A binder for this site on the HutD family protein from Ruegeria has to match a chemically mixed surface, where strands and loops place nonpolar side chains beside charged groups and exposed backbone. The starting design is a helical minibinder of 64 residues.

Target sequence: MRPLDPHALPPVPWKNGGGVTREIAGVPGRWRVSLAEVSAEGPFSLFPRQMRILTVVHGSGMELHTEEQVLKARSGAPLSFSGDLPVIGKLPNGPVHNLNLIFDPRQVSGALAAHAGTRTVPADPDEVSLYLLQGTARCENVSLSAGQMLLKRKMPLDLGLEAVALCVSISRRS

Starting binder sequence: SLKKKAYRYFEALLKGARGNPEAEKAADKIIKKHAAIVDKITPEELKELRKEFRAFLKKFSSGQ

Folding the sequences together gives this model.
């Protein structure tokens, strides 16, 4: 089991030139996890009949402007919304990087959870990815630094002081 | 306000079309159609603009 550095993955530029996306993991038609680097304001893509959970992992946050309200995406705070929702991304505090989970709720149940502080996070058979947002962590003989990921974690994760881990899990619909 | 929401869709269309000539042409067509009525835009007309914006995103978007 080795840490993944997302920046080693190929970036795919957006057609509108406002950022890049790196695909991390997924099952076509069911769910995907990606990292986006957002360098310009503009509309989000639509993912009809899918749900999105977005967490800022670099930068000072962003605003998601909808017809009804402004949603504020903060570092380390997962934000859920419909993939069908037209969203205009604004960057009042500069560029951000976002961890995204997109999933089809007719096929699976998806979650993105933050775990903070010195603790042990038990193994979860439904976990598909882990992103270390802050601090350090260890899983067996593997040490993680901020910005690194683990896929297919099967052993407890020991979080160091002030660590923050973002865990994506995918389970069957109930 | 409805007018303010409409101008936000116009801005999003232009930002989403950036750098793609086919998308720029499509965005311009939508904007010109709705700009003629924007000062007195009704809820029904804003709903139509939203539908066209959604169609534009489905055809041209490849972002976040």
């Amino acid at each position: 089991m080795r840490p993944l550095d997302p920046h080693a993955l190929p970036p795919v530029p957006w057609k509108n030139g406002g950022g890049v996306t790196r695909e991390i993991a997924g099952v076509p038609g069911r769910w995907r996890v990606s990292l986006a680097e957002v360098s310009a304001e503009g509309p989000f893509s639509l993912f009809p009949r899918q749900m999105r959970i977005l967490t800022v992992v670099h930068g000072s946050g962003m605003e998601l402007h909808t017809e009804e309200q402004v949603l504020k995406a903060r570092s380390g705070a997962p934000l859920s919304f419909s993939g069908d929702l037209p969203v205009i991304g604004k960057l009042p505090n500069g560029p951000v990087h976002n961890l995204n989970l997109i999933f089809d709720p007719r096929q699976v149940s998806g979650a993105l959870a933050a775990h903070a502080g010195t603790r042990t996070v038990p193994a979860d058979p439904d976990e598909v990815s882990l992103y270390l947002l802050q601090g350090t962590a260890r899983c067996e003989n593997v040490s993680l630094s901020a910005g690194q990921m683990l896929l297919k974690r099967k052993m407890p994760l020991d979080l160091g002081l002030e660590a923050v881990a973002l865990c994506v899990s995918i389970s069957r619909r109930s | 306000s409805l007018k303010k929401k409409a101008y936000r869709y116009f801005e999003a269309l232009l930002k989403g079309a950036r750098g793609n000539p086919e998308a720029e042409k499509a965005a311009d067509k939508i904007i010109k159609k709705h700009a003629a009525i924007v000062d007195k835009i009704t809820p029904e007309e804003l709903k139509e603009l939203r539908k066209e914006f959604r169609a534009f995103l489905k055809k041209f978007s490849s972002g976040q």

Every structure here is computed, and every gain, loss or lack of change is an estimate rather than a measurement. Each variant puts one mutation into the working design, the best binder up to that point.

G16H adds an imidazole to binder helix 1, where Gly16 only grazes target Asn16 and Pro43. The modelled interaction gets much weaker, and glycine stays. The variant has no reliable bound pose, so crowding by the new ring is only a possible explanation.

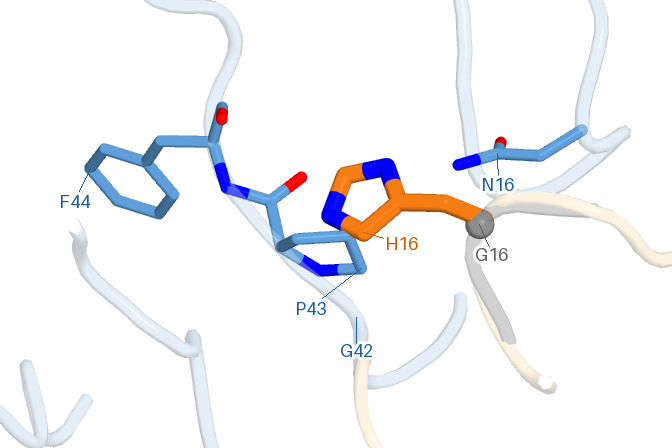
G16H laid onto the earlier pose near target Asn16 and Pro43, with the old residue gray, the new one orange and the target blue. Here and below, any dashes link polar atoms that lie close in one sampled model; the description keeps to bonds found in a majority of the models.

In helix 3, L57M replaces a leucine that rests against target Pro43 and Leu46. Computed binding goes down sharply, so Leu57 remains. No trustworthy placement emerges, but the branched leucine may fit this patch in a way that flexible methionine cannot.

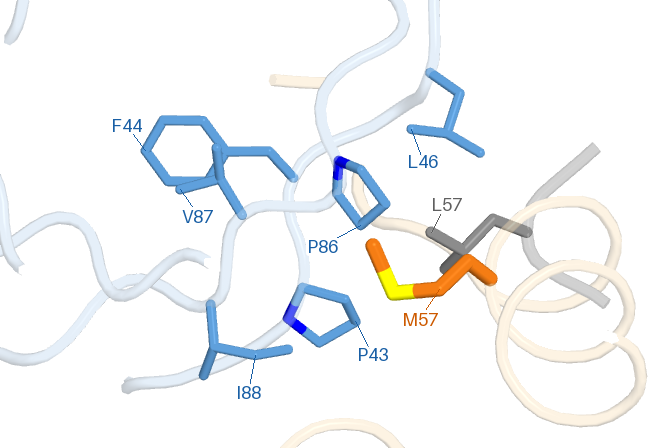
L57M among target Pro43, Leu46 and Pro86.

Binder Lys58, also in helix 3, brushes target Leu46 and Pro48, and K58W makes it a large aromatic. The variant is inferior by the score and is set aside. Trp58 lies against target Pro48, and binder Lys5 gains contact with target Glu67, so the contacts do not explain the decline.

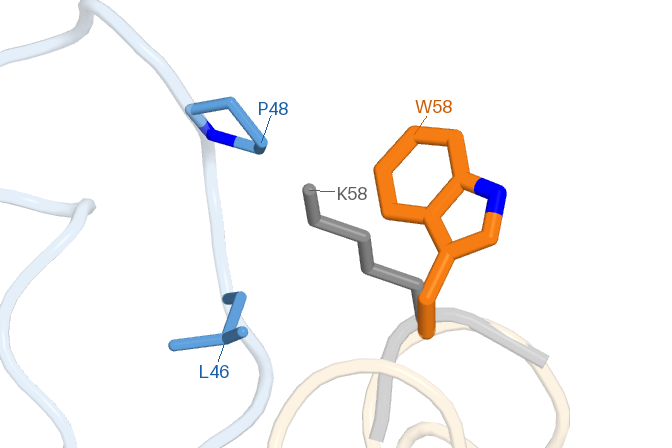
K58W beside target Leu46 and Pro48.

F53W enlarges a helix 3 ring that contacts target Pro43 and Pro86. The modelled interaction gets weaker, and Phe53 is retained. The variant's position on the target is uncertain; the indole may be too bulky for the space by these prolines.

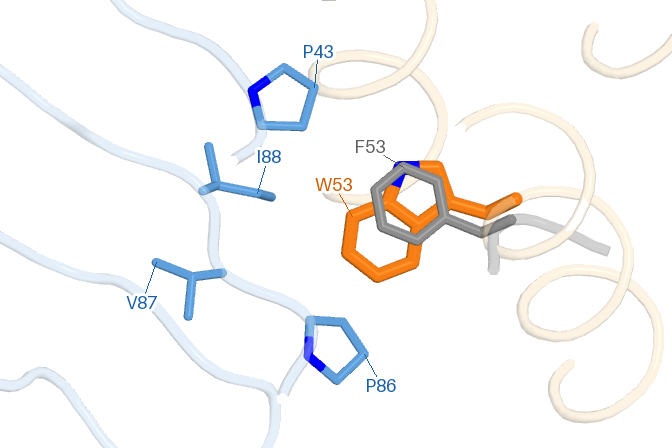
F53W near target Pro43, Pro86 and Ile88.

In the binder's C-terminal loop, S61H replaces a serine that touches and hydrogen bonds to target Ser45. Computed binding goes up, and this becomes the working design. His61 keeps a hydrogen bond to Ser45 while leaning on target Pro43 and bonding to its backbone, and binder Lys5 gains contact with target Glu67. The imidazole probably helps by offering both a flat packing surface and a polar group with longer reach.

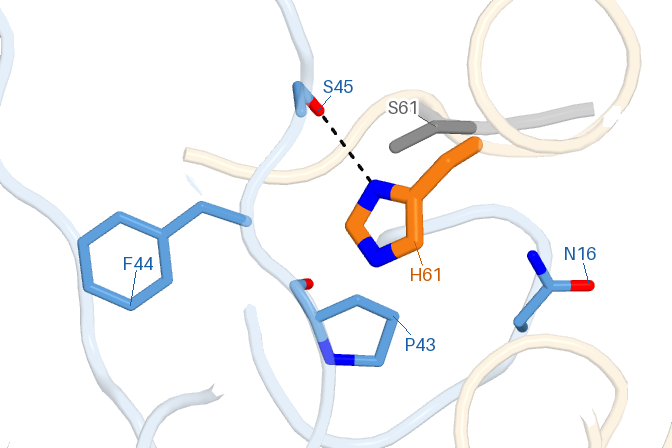
S61H with target Pro43 and Ser45.

Further along that loop, G63L adds a side chain to a glycine whose backbone hydrogen bonds to target Ser45. The result is far inferior by the score, so Gly63 stays. Leu63 preserves the bond and reaches target Trp14 and Phe44, but binder His61 loses its bond to target Pro43, and binder Ser62 lets go of target Lys15. The loop may need a backbone shape that glycine adopts more easily.

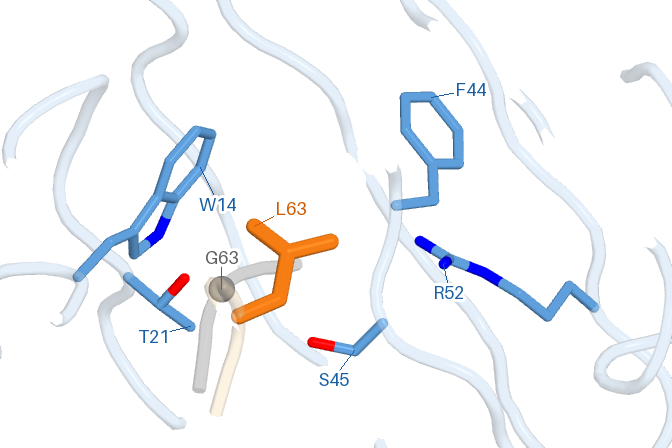
G63L near target Trp14, Phe44 and Ser45.

F53V shrinks the binder side chain lying against target Pro43 and Pro86. Computed binding is about unchanged, and the working design keeps phenylalanine. Val53 makes no consistent target contact, and the same loop contacts disappear as with G63L, so their loss alone cannot explain that earlier drop. Packing gained by binder Glu11, Arg54 and Lys58, on target Ile88, Pro86 and Pro48 respectively, may compensate for the missing ring.

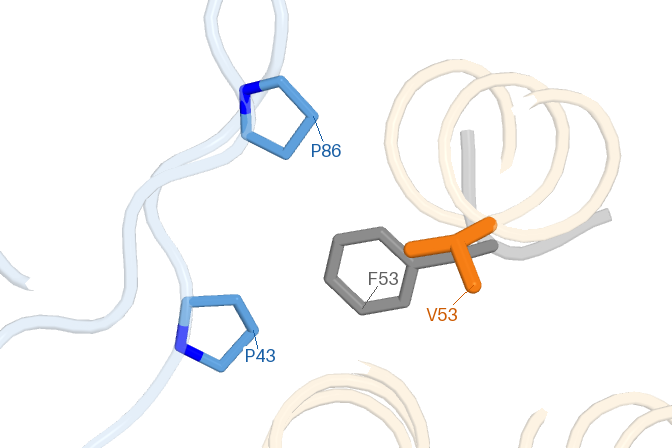
F53V beside target Pro43 and Pro86.

G16M puts a flexible, nonpolar chain where binder Gly16 skims target Asn16 and Pro43. Computed binding goes down steeply, and the mutation is dropped. As with histidine, no dependable pose results, which suggests a difficulty beyond the shape or polarity of one side chain.

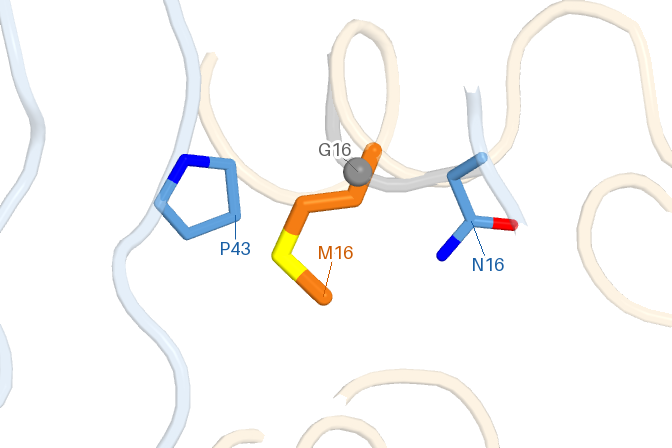
G16M laid onto the earlier pose, with target Asn16 and Pro43.

G16Q offers a neutral amide in place of the same glycine, close to target Asn16 and Pro43. The modelled interaction gets far weaker, leaving Gly16 in place. This variant cannot be placed with confidence either. Since three different chemistries fare alike, the likely cause is a lack of room where helix 1 approaches the target.

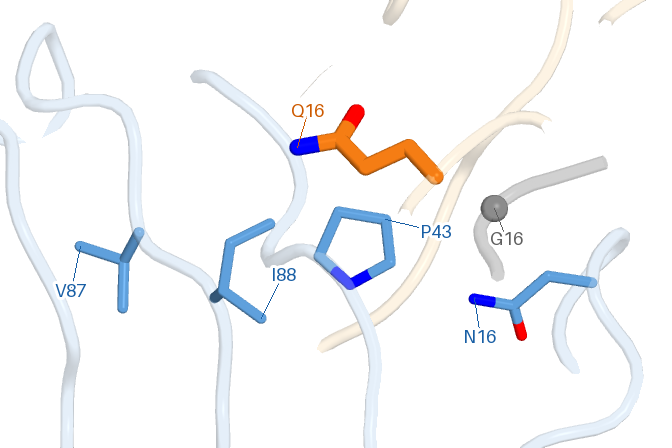
G16Q near target Asn16, Pro43 and Ile88.

K58F puts a phenyl ring on the binder where lysine now only brushes target Pro48. By the score the two designs are about level, and Lys58 is kept. Phe58 settles against Pro48, while binder His61 loses its bond to target Pro43 and binder Ser62 leaves target Lys15. Taken with K58W, this suggests that covering Pro48 with an aromatic brings little net benefit.

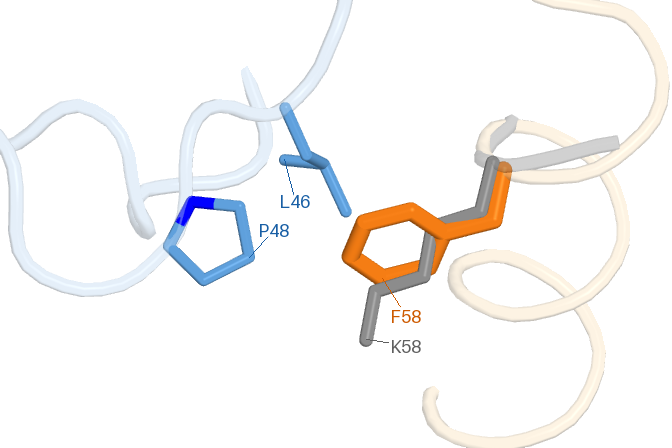
K58F beside target Leu46 and Pro48.

Arg50 in binder helix 3 forms a salt bridge with target Glu67, and R50Y exchanges it for an uncharged aromatic. The modelled interaction gets stronger, so Tyr50 joins His61 in the working design. The ring lies against target Glu67 and Pro86. Binder Arg18, Phe53 and Arg54 gain packing on target Asn16, Ile88 and Pro86 respectively, although binder Lys5 and Tyr9 lose packing on Glu67, and Lys5 loses a salt bridge to target Glu68. A closer fit around Pro86 plausibly outweighs the lost charge pairs.

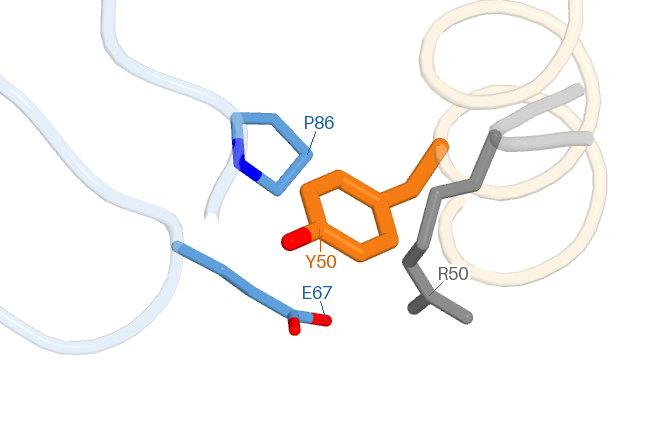
R50Y with target Glu67 and Pro86.

L57M is made in this new background, where binder Leu57 touches target Pro86 as well as Pro43 and Leu46. The variant is far inferior by the score and is not carried forward. It again lacks a reliable pose, supporting the inference that leucine's shape matters beyond its hydrophobicity.

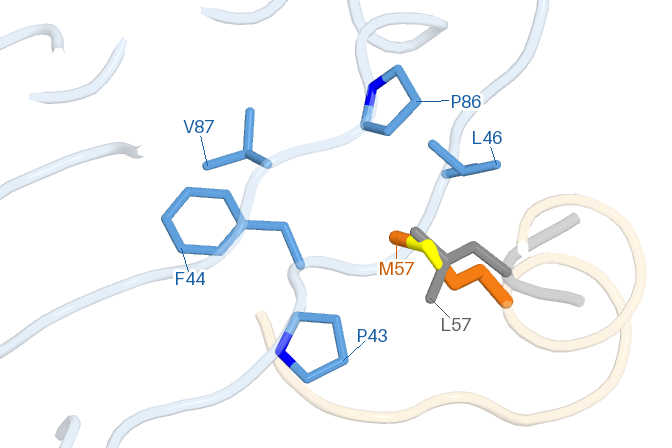
L57M near target Pro43, Leu46 and Pro86.

On helix 1, R8F replaces an arginine that makes only glancing contact with target His65 and Ile88. Computed binding goes up greatly, and Phe8 enters the working design. Its ring nestles among target His65, Thr66, Glu67, Pro86, Val87 and Ile88. Binder Lys5 and Tyr9 recover their lost contacts, while binder Arg18, Tyr50 and Phe53 give up packing on target Asn16, Glu67 and Pro86 respectively. A rigid, nonpolar ring probably buries surface that the charged arginine leaves open to water.

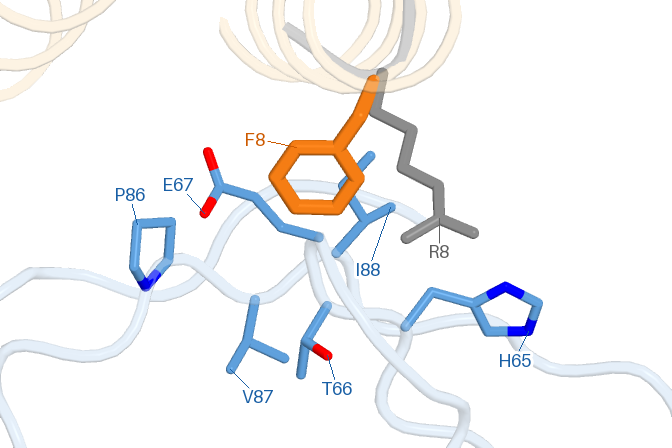
R8F, with the old binder laid onto the new pose, among target His65, Glu67, Pro86 and Ile88.

Binder Glu11, a turn along the same helix, rests on target Ile88 and forms a salt bridge with target Lys90; E11L removes its charge. The modelled interaction gets much weaker, so glutamate stays. Leu11 still touches Ile88, but the bridge is gone, and binder Lys5, Phe8 and Tyr9 lose interactions with target Glu68, Val87 and Glu67 respectively. New contacts from binder Tyr50 and Phe53 do not make up for this. The charge pair may hold helix 1 in register.

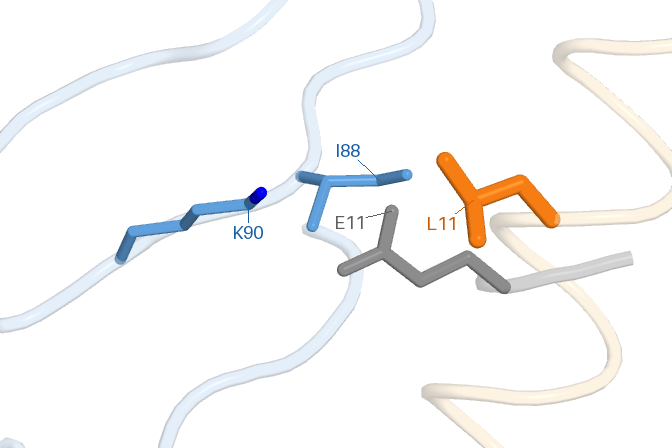
E11L beside target Ile88 and Lys90.

R18T shortens a binder loop residue that hydrogen bonds to the backbone of target Glu41. Computed binding holds roughly steady, and Arg18 remains. Thr18 merely grazes target Asn16, so the arginine's bond appears to contribute little, perhaps because water competes for it.

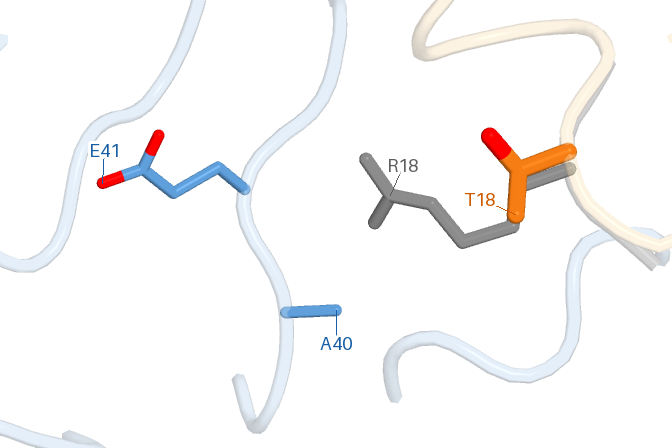
R18T near target Ala40 and Glu41.

In helix 3, R54L replaces an arginine that contacts target Leu46 and pairs with target Asp84. The variant is about equal by the score, leaving the working design as it is. Leu54 keeps the Leu46 contact without the salt bridge, which suggests that nonpolar packing is enough here.

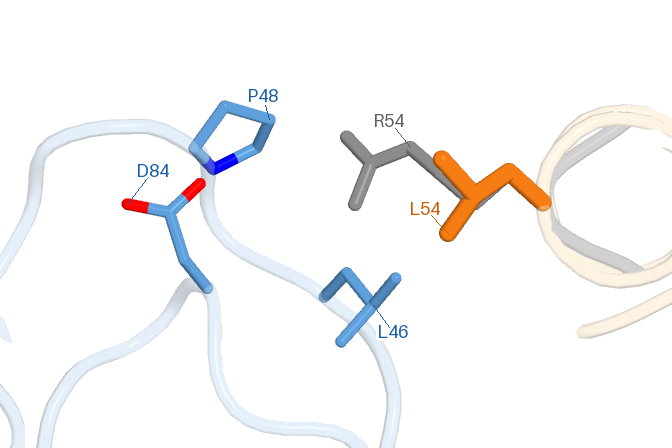
R54L with target Leu46 and Asp84.

K15L changes the binder's own Lys15 in helix 1, which lies against target Glu41 and Gly42, forms a salt bridge with Glu41 and sits near the like charge of target Lys90. The modelled interaction is essentially unchanged, and lysine is retained. Leu15 touches only Gly42, while binder Arg18 loses its bond to Glu41 and binder His61 its packing on target Pro43. Relief of charge repulsion may offset these losses.

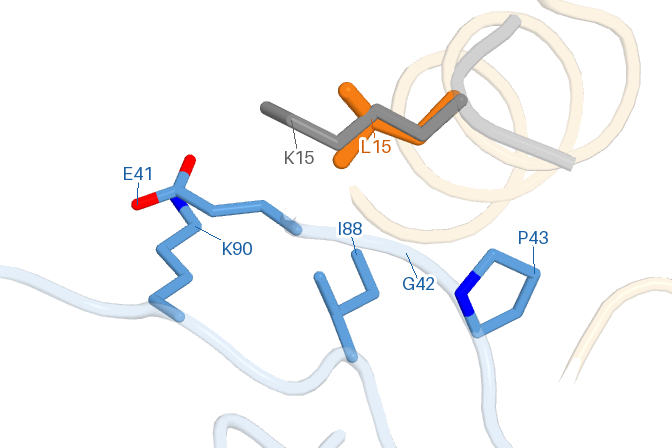
K15L among target Glu41, Gly42 and Lys90.

The best design combines S61H, R50Y and R8F. It is far superior to the start by the score, and its interface is predicted with confidence.

Final binder sequence: SLKKKAYFYFEALLKGARGNPEAEKAADKIIKKHAAIVDKITPEELKELYKEFRAFLKKFHSGQ

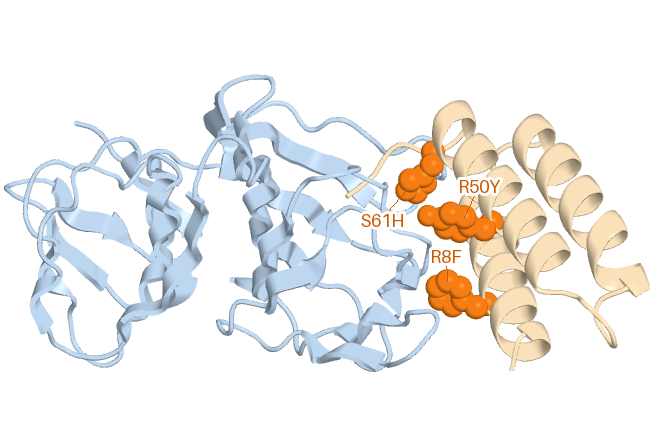
The whole final complex, with the target pale blue, the binder pale orange and the side chains that differ from the start as orange spheres.

On binder helix 1, the predictions favor a phenyl ring at position 8, against the target patch around His65, Pro86 and Ile88, and an acidic side chain at 11 facing target Lys90. On helix 3 they favor branched leucine at 57, over target Pro43 and Leu46, and tyrosine over arginine at 50, although Tyr50 has no steady contact in the final model. The binder's tail does best with histidine at 61, packing and hydrogen bonding at target Pro43. Binder Tyr9, Ser62 and Gln64 also make hydrogen bonds to the target, but their importance is untested.

Binder positions 15, 18 and 54 each tolerate an uncharged replacement, and 53 tolerates valine, with no predicted gain. The predictions argue against replacing binder Gly16 or Gly63 with bulky residues, putting methionine at 57 or tryptophan at 53 or 58, and trading the charge at 11 for leucine. Added nonpolar surface is favored only where it appears to fit, with both glycines and the salt bridge to target Lys90 left intact.